# Shaping a nanobody against a methyltransferase domain

The target is a methyltransferase type 11 domain-containing protein from Actinomycetes: MPARTAYHDDLGDHFARHAADSPYNAYVDRPAMLDLAGDVTGAKILDVGCGAGHYTAELLDRGAEVVGVDGSAALIRHARARTGGRADLRLHDLEEPLDLPDGAFDGALCALVLHHITRRAQLLGELRRVLRPGGWLLISTTHPTADWVHFGDSYFTDEWVDLPVGGPLSIHYQRATLEMFLTEVLSAGFVLERLIEPVPVPSLREVDPAAYEKLTRRPSFVGVRLLRL

The binder starts as this nanobody: EVQLVESGGGLVQPGGSLRLSCAASGFILSAYGMSWVRQAPGKGLEWIGRINSDGITDYNPSLESLVTISRDNSKNTLYLQMNSLRAEDTATYYCARNDEFGPYSGAGFDYWGQGTTVTVSS

Backbone model:
């Protein structure tokens, strides 16, 4: 049986902490998305769903000015410790409009966040608003082909599912195809510049050989670089 | 081959303490979030807590004062320290590793040990 809705709030915080800490983030998503960002020296960047601050810290070390937002007070506390006060980190519910000025940012990063958001069109509209014309948006999310083997015999669905994840924990999310994902981000007024399907960096092989073999053969994430014109 | 092997279970008196071990092989344990989960006879699974790759721990609020999770990276081993044990702590105890990325991205568990049984009895 799926867990009750009350456990979704506890699960959301628990899930965000788990996901941000996965070696798949460290060895697949983060290296690829930082490479996709390019040269960020002197850029003002918004880290959307900054979590424990791993992306924020890397962007700061690369010479960016970073504002980070996350809905978890626990993760923001960790992010502040990691960044040593070098970034403007704010507790903010991403289901609510951003409290940030129009055109304030050269770029934004939304790594492994969007699939947790119910009001995705609203968030994407806010991201477009806060980026200057010509600014960029990076999004990474779980690859749409990664979940269909767990939920049935069809990739082509938009059904909502409840996934038991161990003990009393369950998550509720909407399955989506690659087309649905891309249509949603493009409908928000962005132009697609690049799409990537990352494989793990070679160092994962030393940490977890089985994961390295699997992730070099199966899609795990999709990343996009989008432009606001 | 990924393996998780729990040990250290057994019979303990009420009020006693016990430390369980989980020896990991086939991966570097400190690269993953690792959890302890228990199942009392005839009951469902109960999440005890975890330690993430940063070393940060997070516990089930109902158990937080009774347990401590730690690891020894040189031995690739996870530990669960339990104190002030009660009859209701009788259960099979499992260690588990975070699931691979998918629709719930690390919220579940992809590998489990066989478990070690703790019996708290007078």
């Amino acid at each position: 049986m799926p867990a009750r809705t009350a456990y979704h709030d506890d699960l959301g915080d628990h899930f965000a902490r788990h996901a941000a800490d996965s070696p798949y983030n460290a060895y697949v998503d983060r290296p690829a998305m930082l490479d996709l960002a390019g040269d960020v020296t002197g850029a003002k960047i918004l880290d959307v769903g900054c979590g424990a601050g791993h992306y924020t810290a890397e962007l700061l070390d690369r010479g960016a000015e970073v504002v980070g937002v996350d809905g978890s007070a626990a993760l923001i506390r960790h992010a502040r410790a990691r960044t040593g006060g070098r970034a403007d980190l704010r507790l903010h519910d991403l289901e609510e409009p951003l409290d940030l000025p129009d055109g304030a940012f050269d770029g934004a990063l939304c790594a492994l966040v969007l699939h947790h958001i119910t009001r995705r069109a609203q968030l994407l509209g806010e991201l477009r608003r806060v980026l200057r014309p010509g600014g960029w948006l990076l999004i990474s999310t779980t690859h749409p082909t990664a979940d269909w083997v767990h939920f049935g015999d069809s990739y082509f669905t938009d059904e909502w599912v409840d996934l038991p994840v161990g003990g009393p924990l369950s998550i509720h999310y909407q399955r989506a195809t690659l087309e649905m994902f891309l249509t949603e981000v493009l409908s928000a007024g962005f132009v697609l510049e690049r799409l990537i399907e990352p494989v793990p960096v070679p160092s994962l092989r030393e940490v977890d050989p089985a994961a390295y073999e699997k992730l070099t053969r199966r899609p795990s994430f999709v990343g996009v670089r989008l432009l606001r014109l | 081959e990924v393996q998780l092997v729990e040990s250290g279970g057994g019979l303990v008196q009420p009020g006693g303490s016990l430390r369980l071990s989980c020896a990991a092989s086939g991966f570097i344990l400190s690269a993953y979030g690792m959890s302890w989960v228990r199942q009392a006879p005839g009951k469902g699974l109960e999440w005890i807590g975890r330690i993430n790759s940063d070393g940060i721990t997070d516990y089930n609020p109902s158990l937080e004062s009774l347990v401590t999770i730690s690891r020894d990276n040189s031995k690739n081993t996870l530990y669960l320290q339990m104190n002030s044990l009660r009859a209701e702590d009788t259960a099979t105890y499992y260690c588990a590793r975070n699931d691979e990325f998918g629709p719930y991205s690390g919220a579940g568990f992809d590998y489990w040990g066989q478990g070690t049984t703790v019996t708290v009895s007078s």

Numbering is sequential along each chain, not by an antibody scheme. The target site includes a helix carrying His14, Phe15 and His18, a hydrophobic stretch from Leu163 to Tyr173, and an edge formed by Pro23, Val207 and Asp208. All structures and outcomes here are computational estimates, not measurements. Each mutant is compared with its parent, the best design so far.

## CDR3 and its neighbors

Binder Glu100, in CDR3, rests against target Tyr24. Which is predicted to bind more tightly, E100G or the parent?

The mutant, which becomes the parent. Gly100 only grazes target Ser22, so the benefit may come from shedding a charge or freeing the backbone.

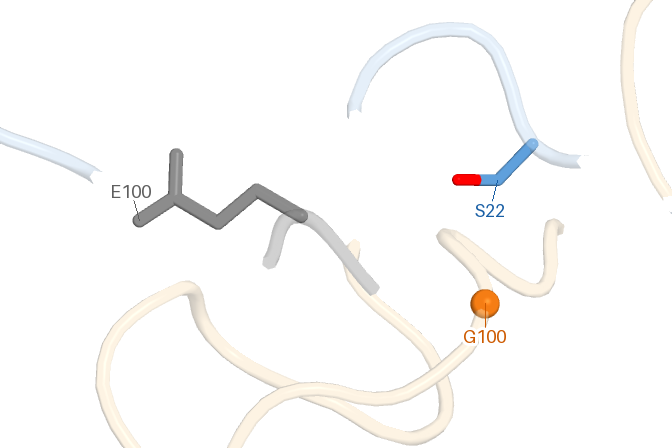
E100G near target Ser22, with the old side chain gray, the new residue orange and the target blue. In every panel, a dashed line is a polar contact in that particular model; the text goes by what most predictions agree on, which may be fewer bonds.

Binder Tyr32 touches target Pro23 and Asp208, Arg50 meets target Phe15 and His18, and Pro103 lies against target His115, Leu163 and Tyr173. Would Y32H+R50L+P103Y bind better or worse?

About the same, by prediction, so the parent stays. The pose shifts and Tyr103 hydrogen-bonds to target His116, while Leu50 loses arginine's bond to the target His18 backbone. Gains and losses may cancel.

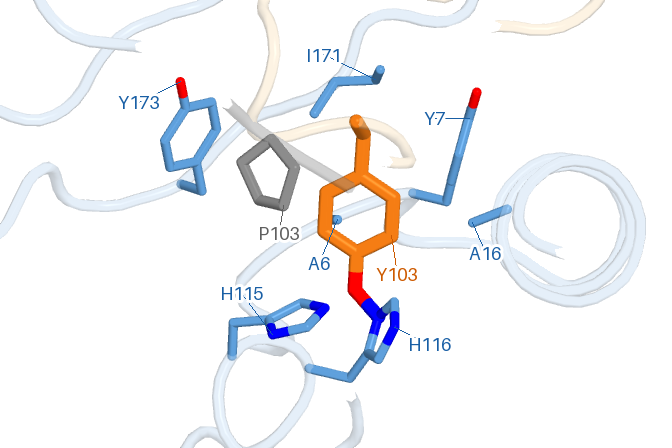
P103Y among target Ala16, His115, His116 and Ile171.

In CDR3, Ser105 has no steady partner and Gly108 skims target Val165 and Gly166. Is predicted binding lower or higher after S105G+G108V?

Essentially unchanged, and the parent stands. Gly105 makes no lasting contact, and Val108 merely brushes target Pro164.

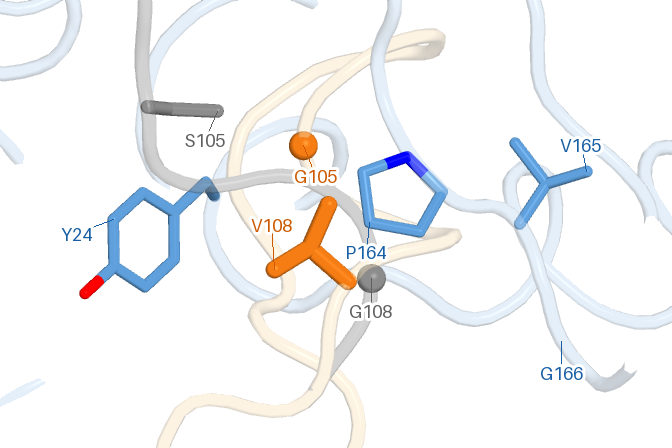
S105G+G108V near target Pro164, Val165 and Gly166.

In CDR1, Gly26 grazes target Asp208 and Pro209, and Ser35 grazes target Phe15; binder Tyr104 leans on target Tyr173. Which should bind more tightly, G26V+S35T+Y104W or the parent?

The prediction favors the parent. Trp104 adds contact with target Leu163, while Val26 and Thr35 touch little or nothing. The contacts don't explain the decline.

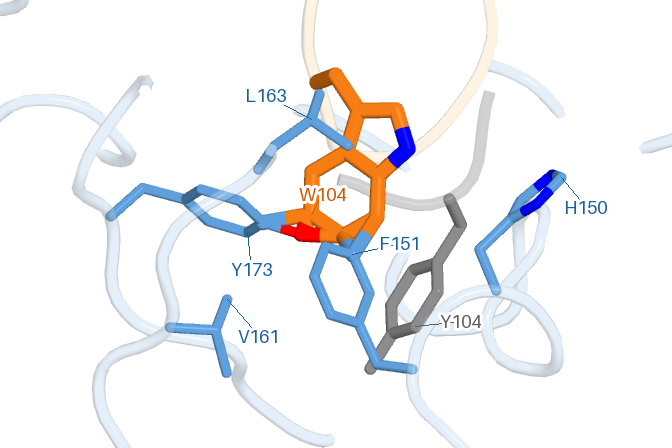
Y104W beside target Leu163 and Tyr173.

Binder Asp99, like Ser105, lacks a steady partner, and Gly108 only skims the hydrophobic stretch. Would D99N+S105G+G108V bind better or worse?

Better, as modelled, and all three carry forward. In a shifted pose, Val108 nestles among target Phe15, Leu163, Val165 and Ile171. The other two substitutions were neutral together, so D99N makes the difference in this combination. Asn99 has no steady contact itself; removing the charge may let the loop settle differently.

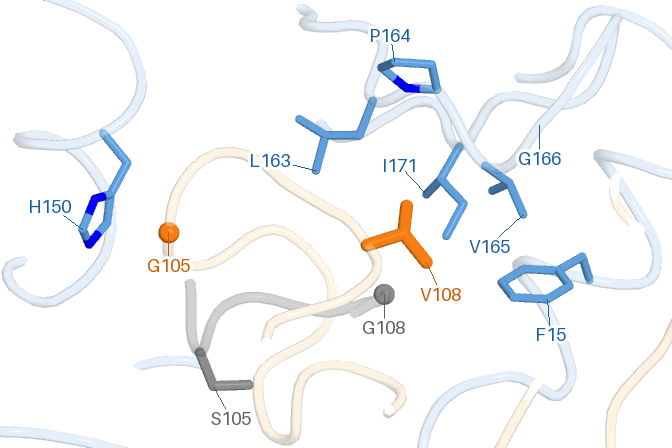
S105G+G108V with target Phe15, His150, Leu163, Val165 and Ile171.

Binder Phe109 sits against target Phe15 and Val165. Is predicted binding lower or higher after F109Y?

Lower, so phenylalanine stays. The pose moves, leaving Tyr109 with only a glancing touch on target Val165. The added hydroxyl probably suits this greasy patch poorly.

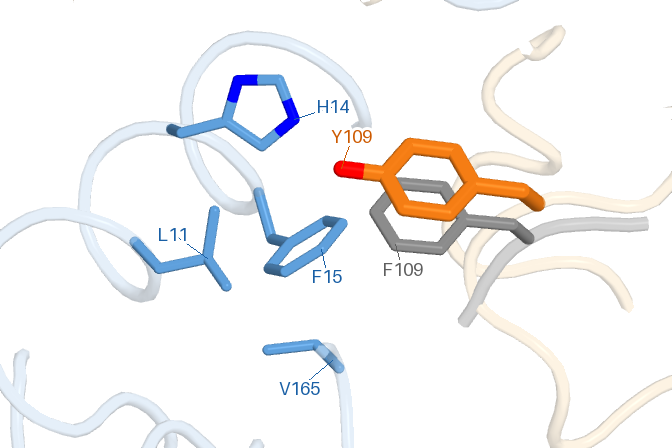
F109Y near target Phe15 and Val165.

## CDR1 and the loops around it

Binder Phe27 lies against target Asp208, and CDR2's Asp58 hydrogen-bonds to target His14. Which should bind more tightly, F27N+D58G or the parent?

The parent, by a wide predicted margin. The mutant cannot be placed reliably on the target. Losing the aromatic ring, the hydrogen bond or both could be responsible.

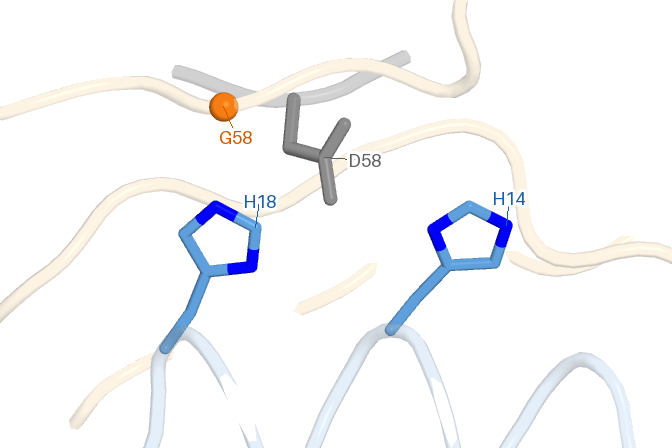
D58G with target His14 and His18.

Binder Ile28 touches target Val207 and shares a backbone hydrogen bond with it, while Ala31 meets target Pro23. Would I28F+A31W bind better or worse?

Far worse, by prediction, and it is dropped. No dependable pose emerges, so crowding by the larger rings is only a guess.

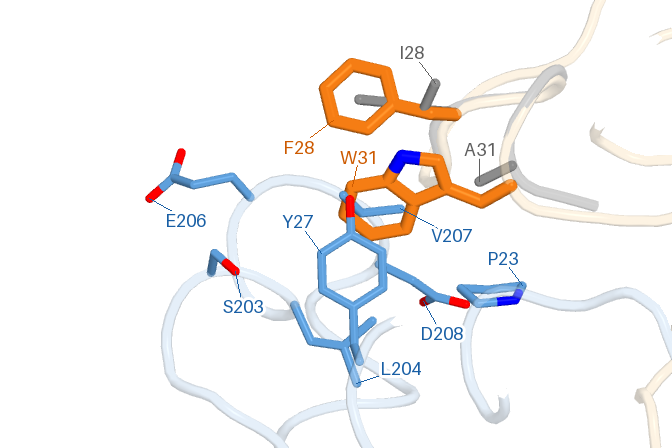
I28F+A31W laid onto the parent's pose, near target Pro23 and Val207.

Binder Gly33 has no steady contact, Arg97 forms a salt bridge with target Asp208, and Tyr104 now touches target Thr142. Is predicted binding lower or higher after G33R+R97N+Y104G?

Lower, so the parent remains. The pose shifts, Asn97 loses the bridge, and Arg33 and Gly104 make only faint contacts. Losing the charge pair and the ring may both matter.

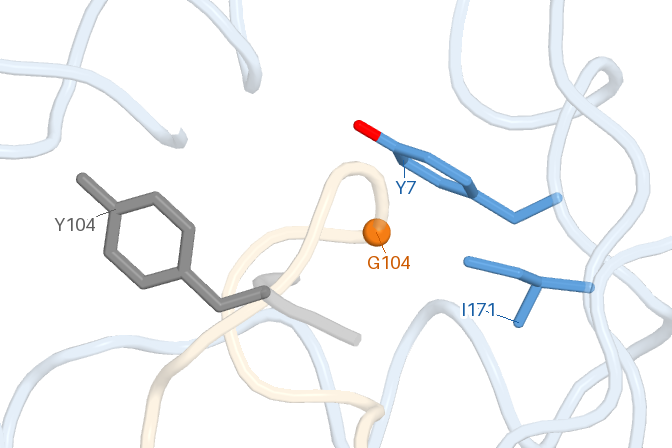
Y104G near target Tyr7 and Ile171.

Binder Gly100 hydrogen-bonds through its backbone to target Ser22, and Val108 sits in its hydrophobic cluster. Which should bind more tightly, G100W+V108S or the parent?

The parent is predicted to, by far. Trp100 keeps the bond and reaches target Phe15 and Ala19, but the pose moves and Ser108 retains only target Val165. Added bulk at one position and lost hydrophobic packing at the other are plausible causes.

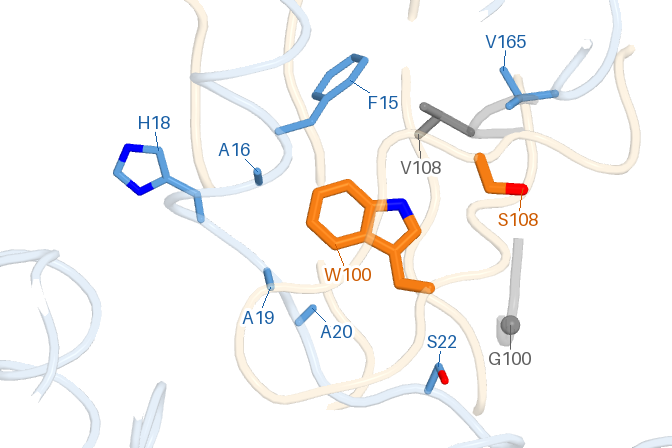
G100W+V108S with target Phe15, Ala19, Ser22 and Val165.

Binder Ile28 holds target Val207 by both backbone and side chain. Would I28V bind better or worse?

Neither; the predictions are about level, and isoleucine stays. Val28 preserves both interactions, suggesting the extra methyl group adds little.

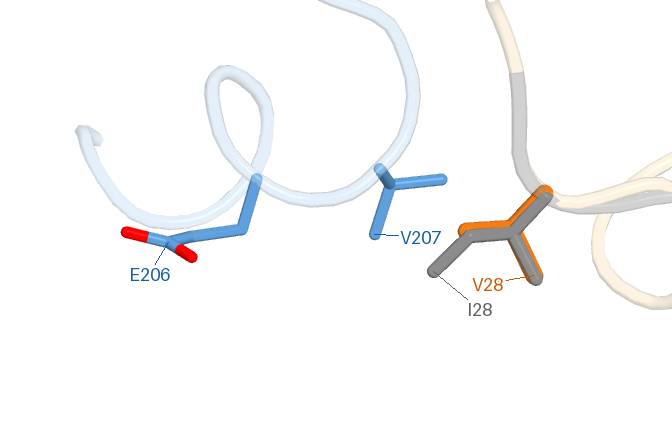
I28V beside target Glu206 and Val207.

Binder Ala31 touches target Pro23, and Phe109 touches target Phe15 and Val165. Is predicted binding lower or higher after A31F+F109D?

Much lower, and neither is kept. Phe31 reaches target Val207, but binder Phe27 and Ile28 lose their hold as the pose shifts. Asp109 trades its hydrophobic partners for target Gly166 and Gly167. Crowding in CDR1 and a charge at an oily patch could each contribute.

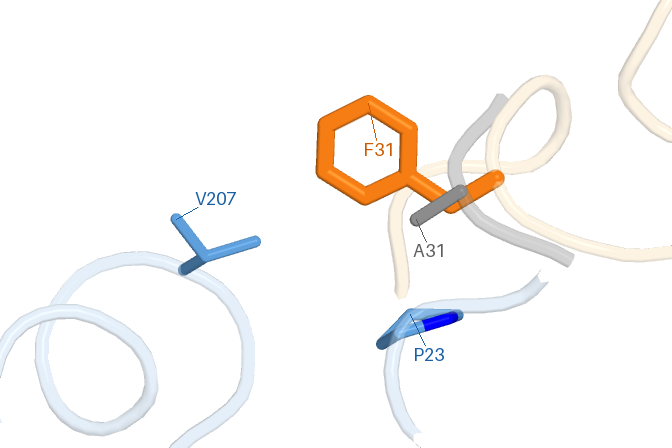
A31F with target Pro23 and Val207.

## CDR2 and the target helix

Binder Arg50 lies on target Phe15 and His18, bonding to the latter's backbone, while Asp58 bonds to target His14. Which should bind more tightly, R50H+D58L or the parent?

The mutant, as computed, and it becomes the parent. His50 meets target Phe15 and Ala19, and Leu58 spans target His14, Phe15 and His18. This ring-rich face seems to reward packing over those hydrogen bonds, though neither substitution is tested alone.

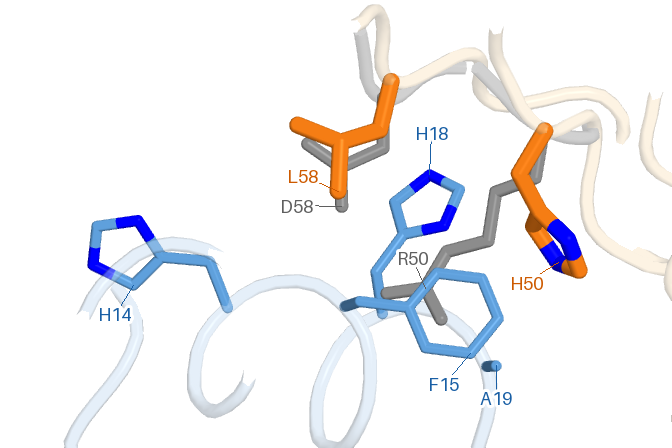
R50H+D58L against target His14, Phe15, His18 and Ala19.

With binder His50 and Leu58 covering that helix, would H50P+L58H bind better or worse?

Worse, by prediction, so the parent holds. Both new residues still contact the helix, and His58 bonds to target His14, so local contacts offer little explanation. Proline may strain the binder's strand, or histidine may cost more to bury than leucine.

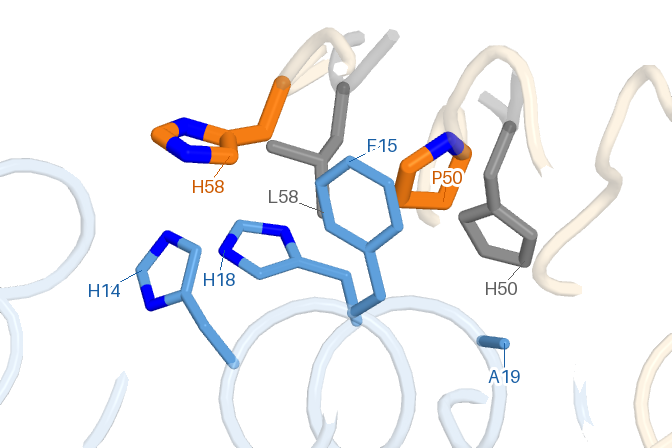
H50P+L58H against target His14, Phe15, His18 and Ala19.

## Around target Asp208

Binder Tyr32 rests on target Pro23 and Asp208 and hydrogen-bonds to the latter, which also pairs with binder Arg97. Is predicted binding lower or higher after Y32N+R97K?

Higher, and both are kept. Asn32 retains the hydrogen bond and Lys97 the salt bridge. The pose shifts, bringing framework Leu45 and Trp47 against target Pro168. The smaller side chains may allow a better overall fit.

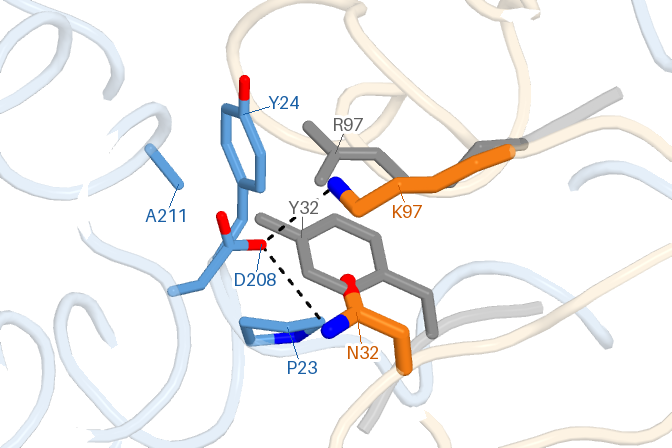
Y32N+R97K near target Pro23 and Asp208.

## The whole interface

The best design carries Y32N+R50H+D58L+R97K+D99N+E100G+S105G+G108V. Its modelled pose is confident, and it is predicted to bind far better than the start: EVQLVESGGGLVQPGGSLRLSCAASGFILSANGMSWVRQAPGKGLEWIGHINSDGITLYNPSLESLVTISRDNSKNTLYLQMNSLRAEDTATYYCAKNNGFGPYGGAVFDYWGQGTTVTVSS

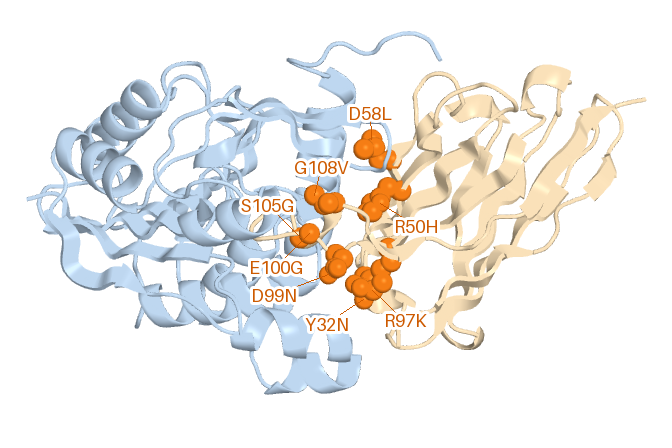
The final complex, with the target pale blue, the binder pale orange and changed side chains as orange spheres.

At the target's Val207 and Asp208 edge, the predictions favor a positive charge at binder position 97, a hydrogen-bond donor at 32, and isoleucine or valine at 28 with its backbone bond intact. Phe27 and a small residue at 31 look worth keeping. On the target helix, they favor binder His50 with a hydrophobic Leu58, alongside framework Trp47.

In CDR3, they favor neutral Asn99 and tiny Gly100, both finally hydrogen-bonded to target Lys214. Binder Phe101, Pro103 and Tyr104 pack around target His115, Thr142 and Leu163, while nonpolar Val108 and Phe109 meet target Leu163 and Phe15.

The clearest thing to avoid is added polarity at binder position 109. Large rings at 28, 31 or 100, serine at 108 and proline at 50 also appear in mutants predicted to bind worse, though always alongside other substitutions.